# Nanobody mutations against a YciI family protein

Target, a YciI family protein from Luteolibacter: MQFVLLIIHADPARWNSLTTDQRNEVHEACGVWHQELVDKGVAVHAVGLQAPDTTTVVRQKSGSVIVTDGPFSESKEVIGGFEIIDCASKEEAIAIAGRFPALDAGAVIEVRPTVTGPCKD

Starting nanobody, numbered sequentially along its chain: QVKLQESGGGLVQPGGSLRLSCASSVPLDDIVRVGWYRQAPGKQRELVAGIIGYSYKKYADSVKGRFTISRDDAKNTVFLQMNSLTTEDTAVYYCNAQVLEGLRFQDYWGQGTQVTVSS

In silico complex, binder last:
């Protein structure tokens, strides 16, 4: 079964309260966490995203396609990346997410099962 | 259901060392987060050290460099090595484990072990 682990920076104040060394420890631990998924054969794909100020939004407005800078949402909670995993169950996906080191540094993971094939629903 | 059994507490002089053990009734691979908390009289329970997943270790600032958390998967046991103890380390020390049961994380606690640092 495939799941997306959507990694969300939900508490920037918590992250900003860390020292540079503490942030580096979290990043290194997240790398180890990812490598464990690779070693177990459950990792499918993972991407980290650049800061939200690098975002371009494309939408339709009043019959025209428009392009704007900045994130779609004005929320402080921003998507930082994702992991796609192939594992046996939703319980396993949740346990994998619960081991994610950045949960203690202001991150949240949304665990979402994938659909089969492109745009099928 | 998870059972946790602490041992290794006691009376020690300042500058001394103790090693706490927490034996688990389940394999440590079934535990998502495991750690040691302490509660001194009149104070709130605080995290001392934890292991998240397999290898990510966290320590309270007050114990960094003096305490080391470790695990022995073959024995289903988590350890806290406490060096350079001071009277401020006097507390009841509790083992905690978080386990996924169904779709919920459940917390399990040991009964605690007393550590007393005094001349």
């Amino acid at each position: 079964m495939q799941f997306v682990l959507l990694i969300i920076h939900a508490d920037p104040a918590r992250w900003n309260s860390l020292t540079t060394d503490q942030r580096n420890e979290v990043h290194e631990a997240c790398g180890v966490w990812h490598q464990e998924l690779v070693d177990k054969g459950v990792a499918v794909h993972a991407v980290g995203l650049q800061a939200p100020d690098t975002t371009t939004v494309v939408r339709q407005k009043s019959g025209s396609v428009i392009v704007t800078d900045g994130p779609f949402s004005e929320s402080k909670e921003v998507i930082g990346g994702f992991e796609i995993i192939d594992c046996a169950s939703k319980e396993e996906a949740i346990a994998i997410a619960g081991r994610f080191p950045a949960l203690d540094a202001g991150a949240v993971i949304e665990v979402r099962p994938t659909v089969t094939g492109p745009c099928k629903d | 259901q998870v059972k946790l059994q602490e041992s290794g507490g006691g009376l020690v002089q300042p500058g001394g060392s103790l090693r706490l053990s927490c034996a688990s009734s389940v394999p440590l691979d079934d535990i998502v987060r495991v750690g040691w908390y302490r509660q001194a009289p009149g104070k709130q329970r605080e995290l001392v050290a934890g292991i998240i997943g397999y290898s990510y270790k966290k320590y309270a600032d007050s114990v960094k460099g003096r305490f080391t958390i470790s695990r022995d998967d073959a024995k289903n046991t988590v350890f806290l090595q406490m060096n350079s103890l001071t009277t401020e380390d006097t507390a009841v020390y509790y083992c905690n484990a978080q386990v996924l049961e169904g779709l919920r994380f459940q917390d399990y606690w040991g009964q605690g072990t007393q550590v007393t640092v005094s001349s």

Every structure and effect here is predicted, and none rests on a binding measurement.

## The CDR loops along the target's helices

D29->Q + L100->V is predicted to boost binding. In CDR1, Q29 keeps the backbone hydrogen bond to target R99, while in CDR3, V100 still lies against target E91, I94 and A95. Binder L103 now reaches target K90 and I94, and binder F105 reaches target G98. The shorter valine may let CDR3 settle closer, though neither mutation is isolated. This mutant becomes the incumbent.

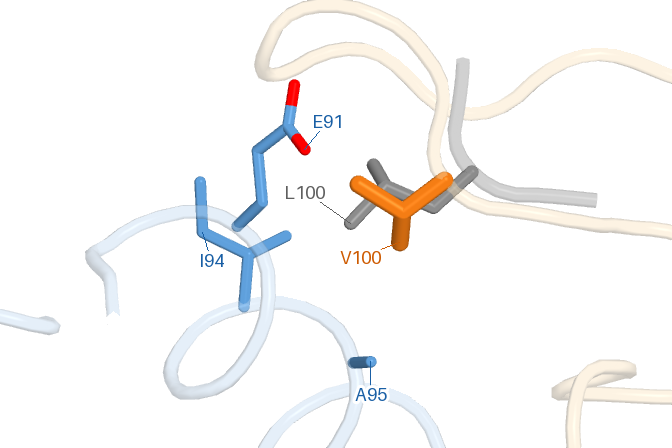
L100->V beside target E91, I94 and A95, with old side chains gray, new ones orange and target residues blue. Throughout, dashed lines are the polar contacts of just the one model drawn; only those that persist from model to model count as bonds in the text.

For Y56->M + L103->F, predicted affinity is lower than the incumbent's. In CDR2, M56 adds target V26 to the tyrosine's contacts with A29 and P101, but F103 loses target E91. Binder I52 and K58 also stop packing against target R99 and D104, respectively, suggesting that CDR2 sits less snugly.

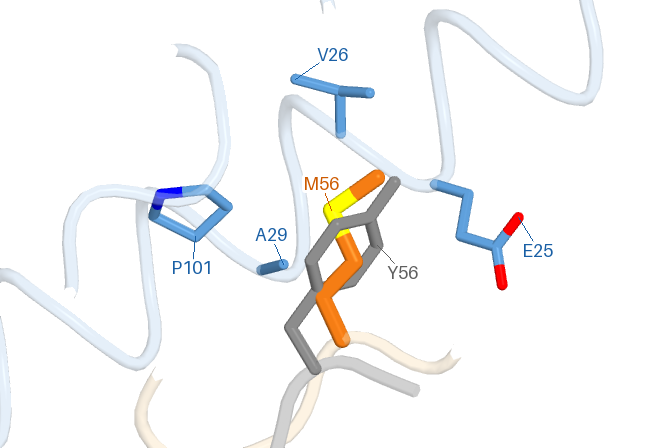
Y56->M near target E25, V26, A29 and P101.

The calculation disfavors Y54->R + V100->L. Binder Y54 in CDR2 rests on target E36 and R99 and hydrogen-bonds to K40. Arginine retains only E36, perhaps because its charge suits the basic neighbors poorly. L100 touches what valine did, but binder F105 loses target G98.

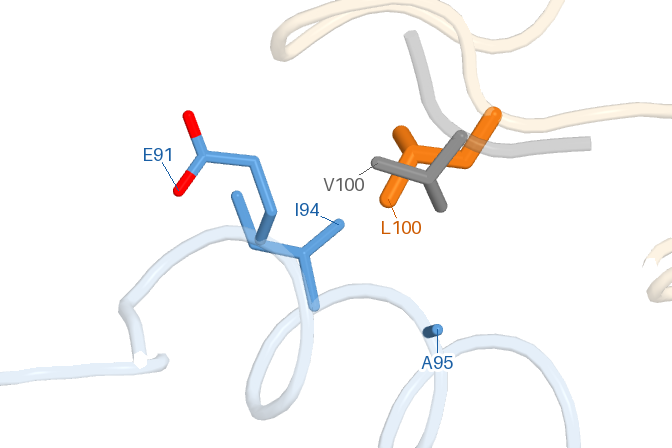
V100->L beside target E91, I94 and A95.

R33->K + Y54->D is predicted to diminish binding sharply. Binder R33 in CDR1 forms a salt bridge with target D104, which the shorter lysine only grazes despite having the same charge. D54 gives up the tyrosine's contacts and brings a negative charge near target E36, a likely repulsion. Binder V32 also loses target R99.

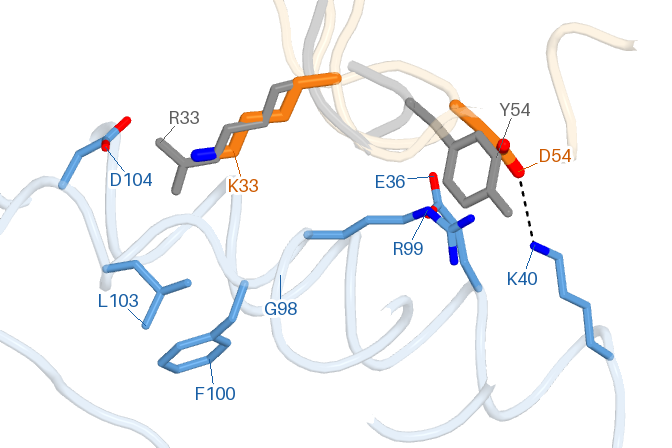
R33->K + Y54->D with target E36, K40, R99 and D104.

Y56->L leaves predicted affinity about level. Leucine keeps target A29 and P101 and adds E25, while binder Y54 gains target W33 and binder I52 loses target R99. This largely nonpolar patch apparently does not require an aromatic ring. The incumbent stays.

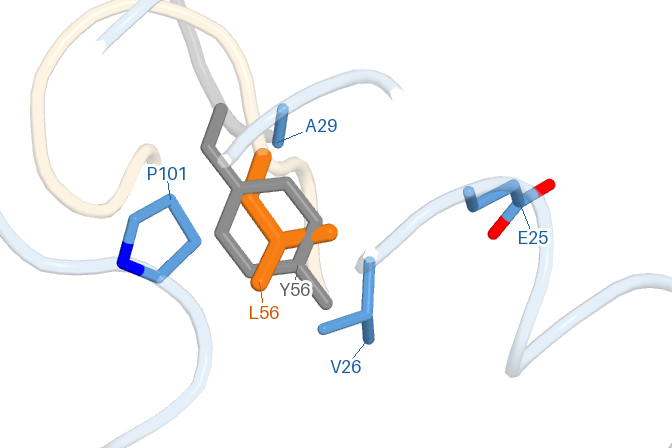
Y56->L near target E25, V26, A29 and P101.

G53->W + L103->M is strongly disfavored by the calculation, and no reliable bound arrangement emerges. Binder G53 in CDR2 only brushes target R99, while binder L103 lies on target K90, E91 and I94. Tryptophan may be too large for the glycine's place, but the methionine could also contribute.

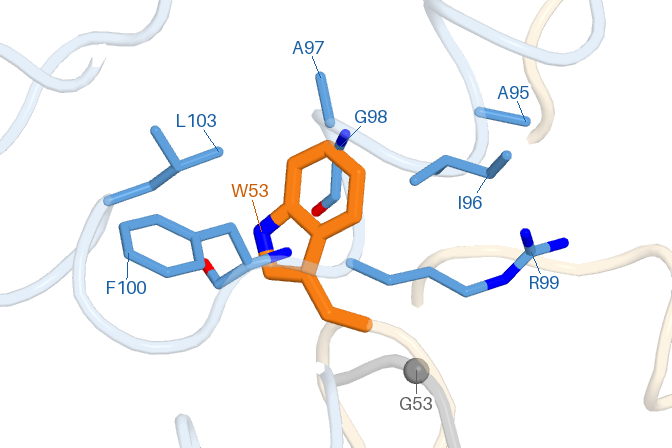
G53->W overlaid on the incumbent's pose, near target G98, R99 and F100.

With V32->T + V100->L, predicted affinity falls. Binder V32 in CDR1 covers target A95, G98 and R99, and the more polar threonine loses A95. Leucine at 100 again coincides with the loss of binder F105's contact with target G98, so either mutation could be responsible.

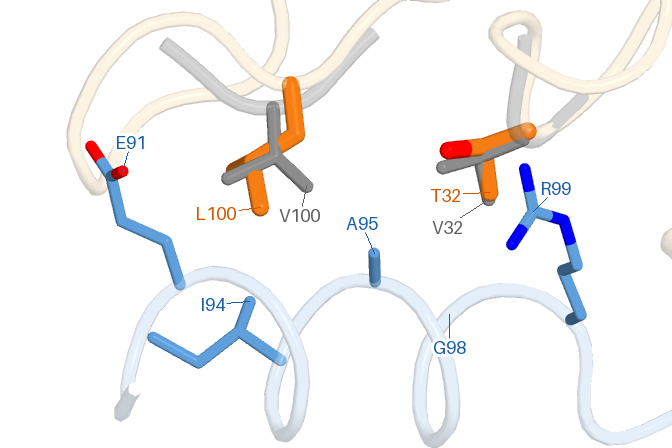
V32->T + V100->L against target E91, I94, A95, G98 and R99.

I31->Q + L103->V is predicted to diminish binding. Position 31 in CDR1 scarcely meets target R99 with either side chain. The clearer change is in CDR3, where V103 keeps target I94 but loses K90 and E91, probably for lack of leucine's reach.

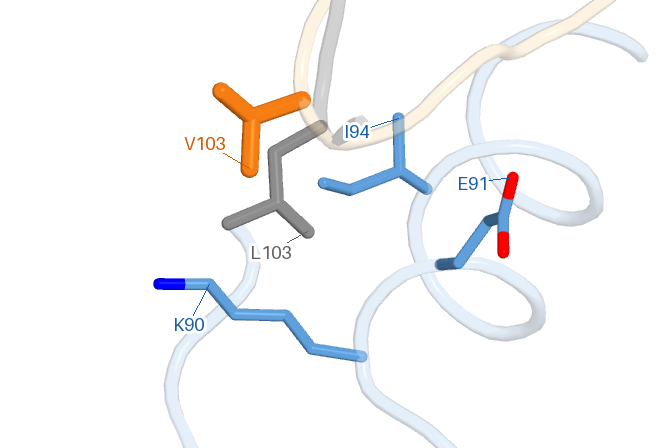
L103->V beside target K90, E91 and I94.

## CDR2 and its neighbors around target W33, R99 and P101

On its own, G53->L lowers predicted affinity. Where glycine hardly touched the target, leucine meets target W33, R99 and P101, so added contact does not account for the result. The loop may need glycine's backbone freedom, or the side chain may crowd the interface.

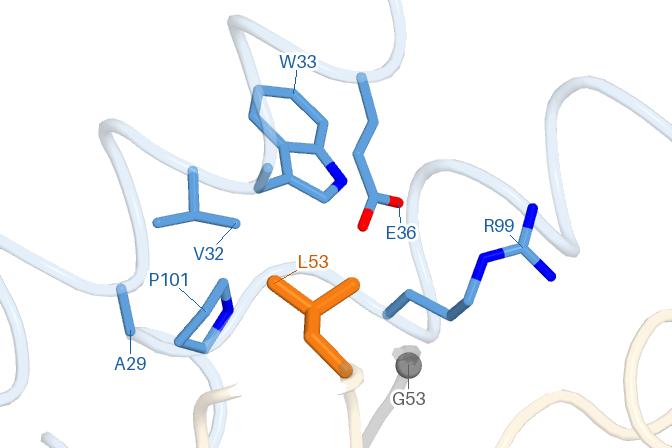
G53->L among target W33, R99 and P101.

Predicted affinity drops steeply for V32->L + Y56->M, and the complex cannot be modelled with confidence. Binder V32 sat against target A95, G98 and R99, where a longer side chain may not fit. M56 had a credible pose in an earlier mutant, which casts suspicion on L32 without isolating it.

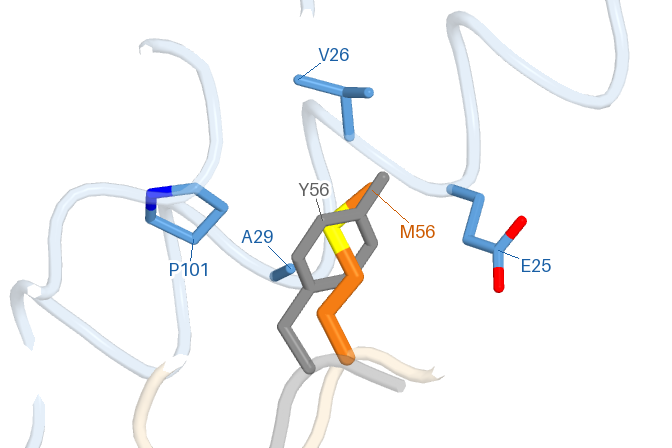
Y56->M near target E25, V26, A29 and P101.

I52->V is favored by the calculation. The CDR2 valine preserves the contact with target R99, and nearby binder Y54 gains target W33. Removing one methyl group plausibly lets the loop nestle closer while staying hydrophobic. V52 is carried forward in the new incumbent.

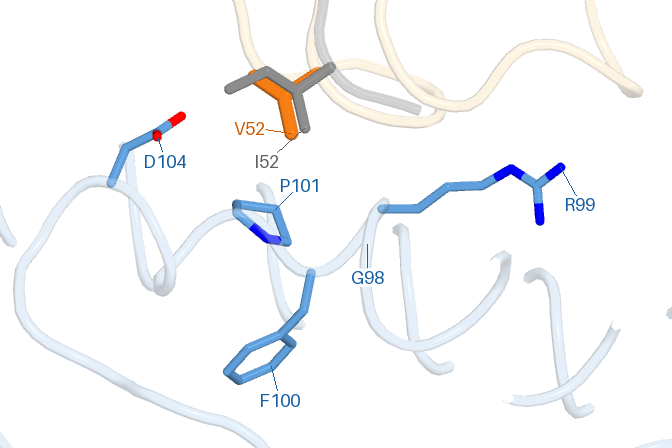
I52->V near target R99, P101 and D104.

S55->I + V100->I comes out lower in predicted affinity. In CDR2, I55 presses on target A29 and V32, which serine only skimmed, and I100 keeps valine's partners. However, binder Y54 loses target W33 and binder L103 loses target E91. The extra bulk may displace useful neighbors.

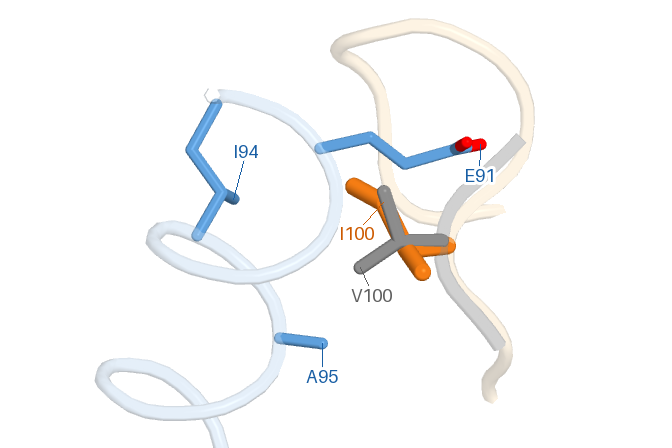
V100->I beside target E91, I94 and A95.

The calculation heavily disfavors R33->N + Y56->N and finds no dependable pose. Asparagine cannot reproduce binder R33's salt bridge to target D104, and it is a small, polar substitute for binder Y56, which now covers target V26, A29 and P101. Either loss could matter.

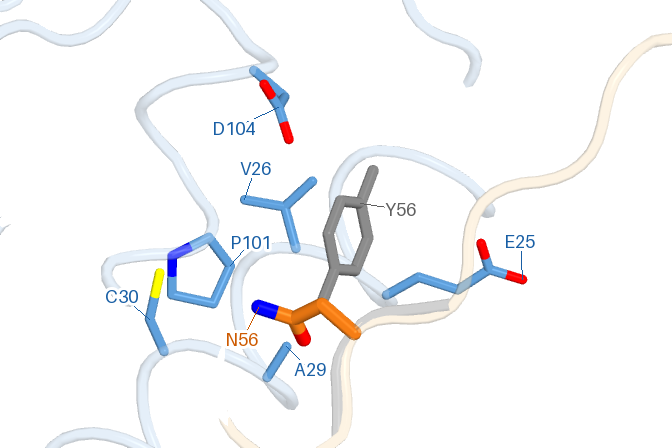
Y56->N superimposed on the incumbent's pose, near target V26, A29 and P101.

Y54->K + F105->Y is predicted to diminish binding greatly. K54 touches only target E36, surrendering W33, R99 and the hydrogen bond to K40. In CDR3, Y105 keeps target I94 and G98 and adds a hydrogen bond to the G98 backbone. Losing the ring at 54 is the likelier cause, consistent with the arginine and aspartate mutants.

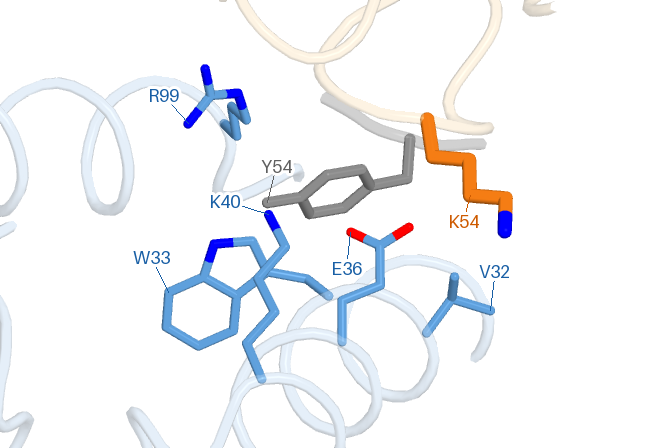
Y54->K near target W33, E36, K40 and R99.

## CDR3 beside target E91 and I94, and the edges of the interface

For Y56->L + V100->K, predicted affinity is far lower, and the binder's placement is uncertain. L56 alone was tolerated in an earlier incumbent, which points toward K100. Although target E91 is nearby, a long, charged side chain probably suits the nonpolar surface of target I94 and A95 poorly.

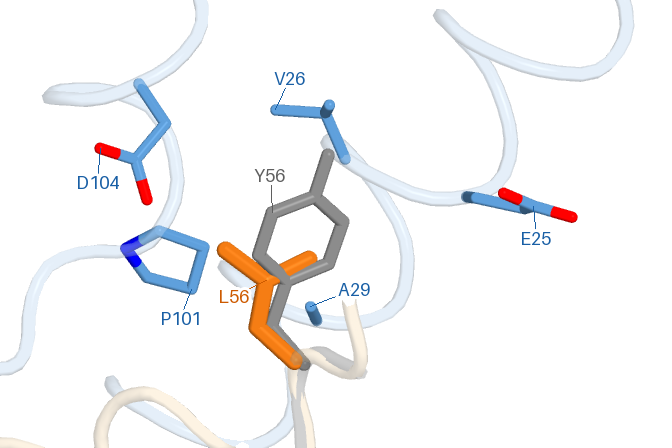
Y56->L laid over the incumbent's pose, near target V26, A29 and P101.

Y56->S + F105->A is strongly disfavored, again without a trustworthy pose. The binder loses the ring that covered target V26, A29 and P101 along with the one on target I94 and G98. So much lost packing surface could explain the result, but the shares cannot be separated.

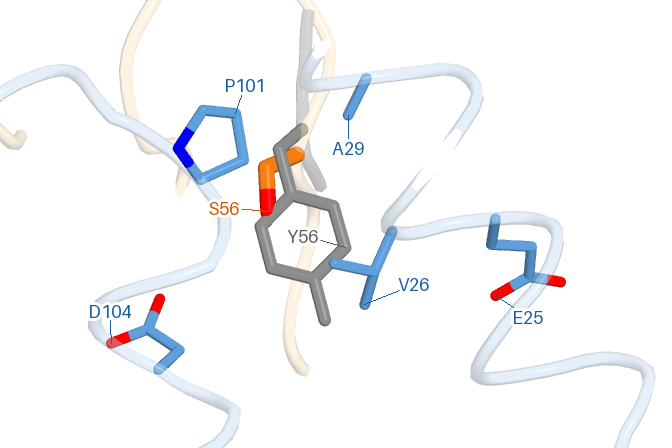
Y56->S near target V26, A29 and P101.

G102->N + F105->I is predicted to boost binding. N102 retains glycine's backbone hydrogen bond to target E91, while I105 leaves target I94 and G98 and makes no lasting contact. New backbone hydrogen bonds join binder L103 to target E91 and binder I31 to target R99. Binder Y56 gains target E25, though binder V32 loses target R99. Better seating of the loops may outweigh the lost ring, and both mutations pass into the incumbent.

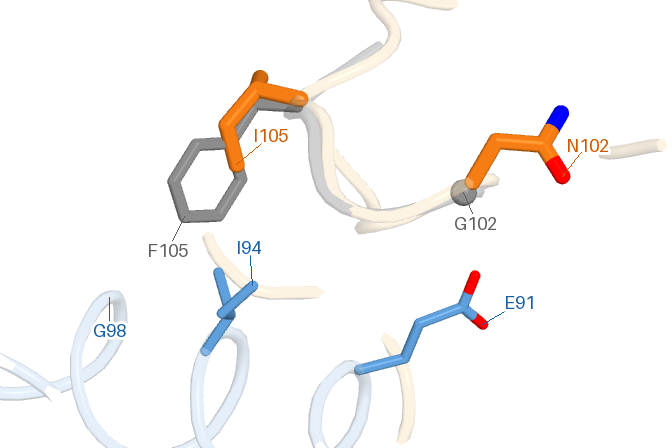
G102->N + F105->I near target E91, I94 and G98.

D30->N + Q106->R makes little difference to predicted affinity. Position 30 in CDR1 only grazes target R99 either way, and position 106 in CDR3 has no persistent contact before or after. These charge changes seem too peripheral to count, and neither is kept.

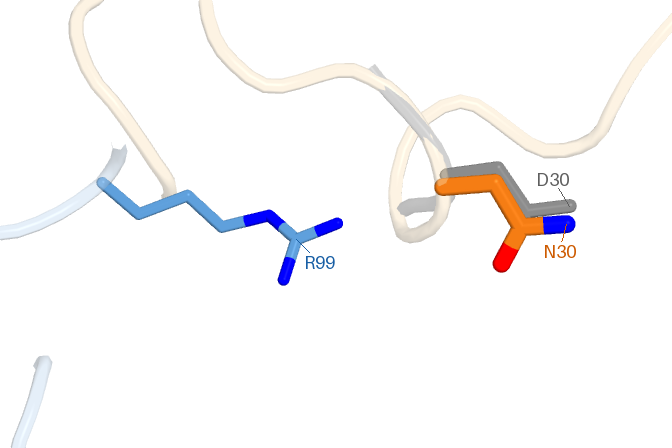
D30->N near target R99.

The calculation is essentially indifferent to D30->N + K57->T. N30 again stays marginal to target R99. In CDR2, T57 just brushes target E25, whereas lysine had no stable partner. The incumbent is unchanged.

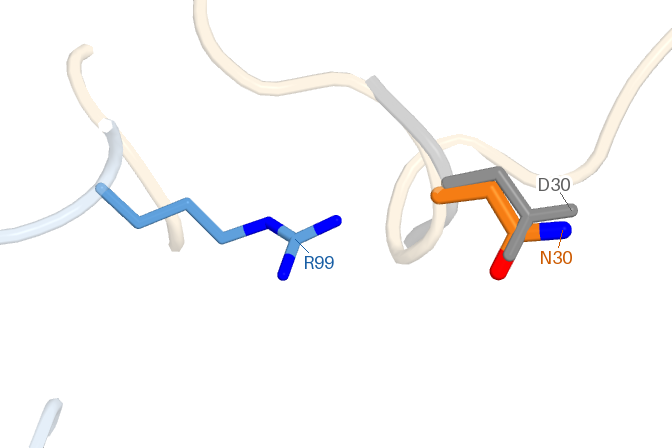
D30->N beside target R99.

## What the target wants from a binder

The best design carries D29->Q + I52->V + L100->V + G102->N + F105->I. Its interface is modelled with confidence, and its predicted affinity is far higher than that of the starting nanobody.

Its sequence: QVKLQESGGGLVQPGGSLRLSCASSVPLQDIVRVGWYRQAPGKQRELVAGIVGYSYKKYADSVKGRFTISRDDAKNTVFLQMNSLTTEDTAVYYCNAQVVENLRIQDYWGQGTQVTVSS

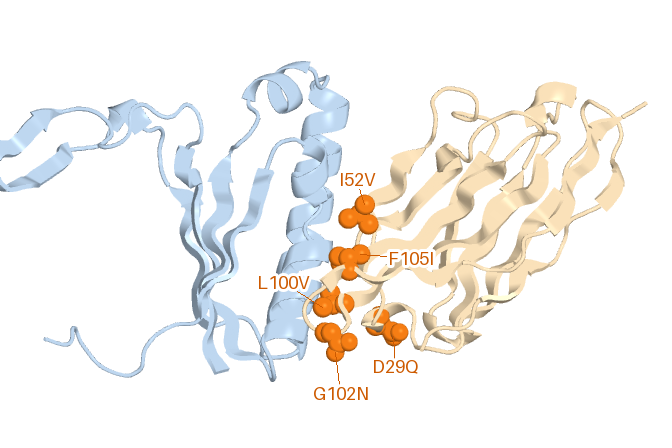
The final complex, with the target pale blue, the binder pale orange and side chains that differ from the start as orange spheres.

The predictions favor compact hydrophobic side chains at the close contacts: binder V32 on target A95 and G98, V52 on target R99, and V100 on target E91, I94 and A95. Binder position 103 appears to suit leucine, which spans target K90, E91 and I94. Tyrosine is preferred at binder 54, where it packs against target W33, E36 and R99 and hydrogen-bonds to K40. Binder 56 seems to need a sizeable, largely nonpolar group over target A29 and P101, with tyrosine or leucine serving.

Among polar contacts, the favored design keeps salt bridges from binder R33 and K58 to target D104, although K58 lies near the like-charged target R14 and was never varied. Backbone hydrogen bonds tie binder 29 and 31 to target R99, and binder 102 and 103 to target E91.

The calculations argue against bulk at binder G53, charge at 54, larger residues at 100, small polar residues at 56 and replacing R33, though only the G53 effect was seen in isolation. Added contacts do not reliably raise predicted affinity; the favored changes seem to help neighboring residues settle against the target.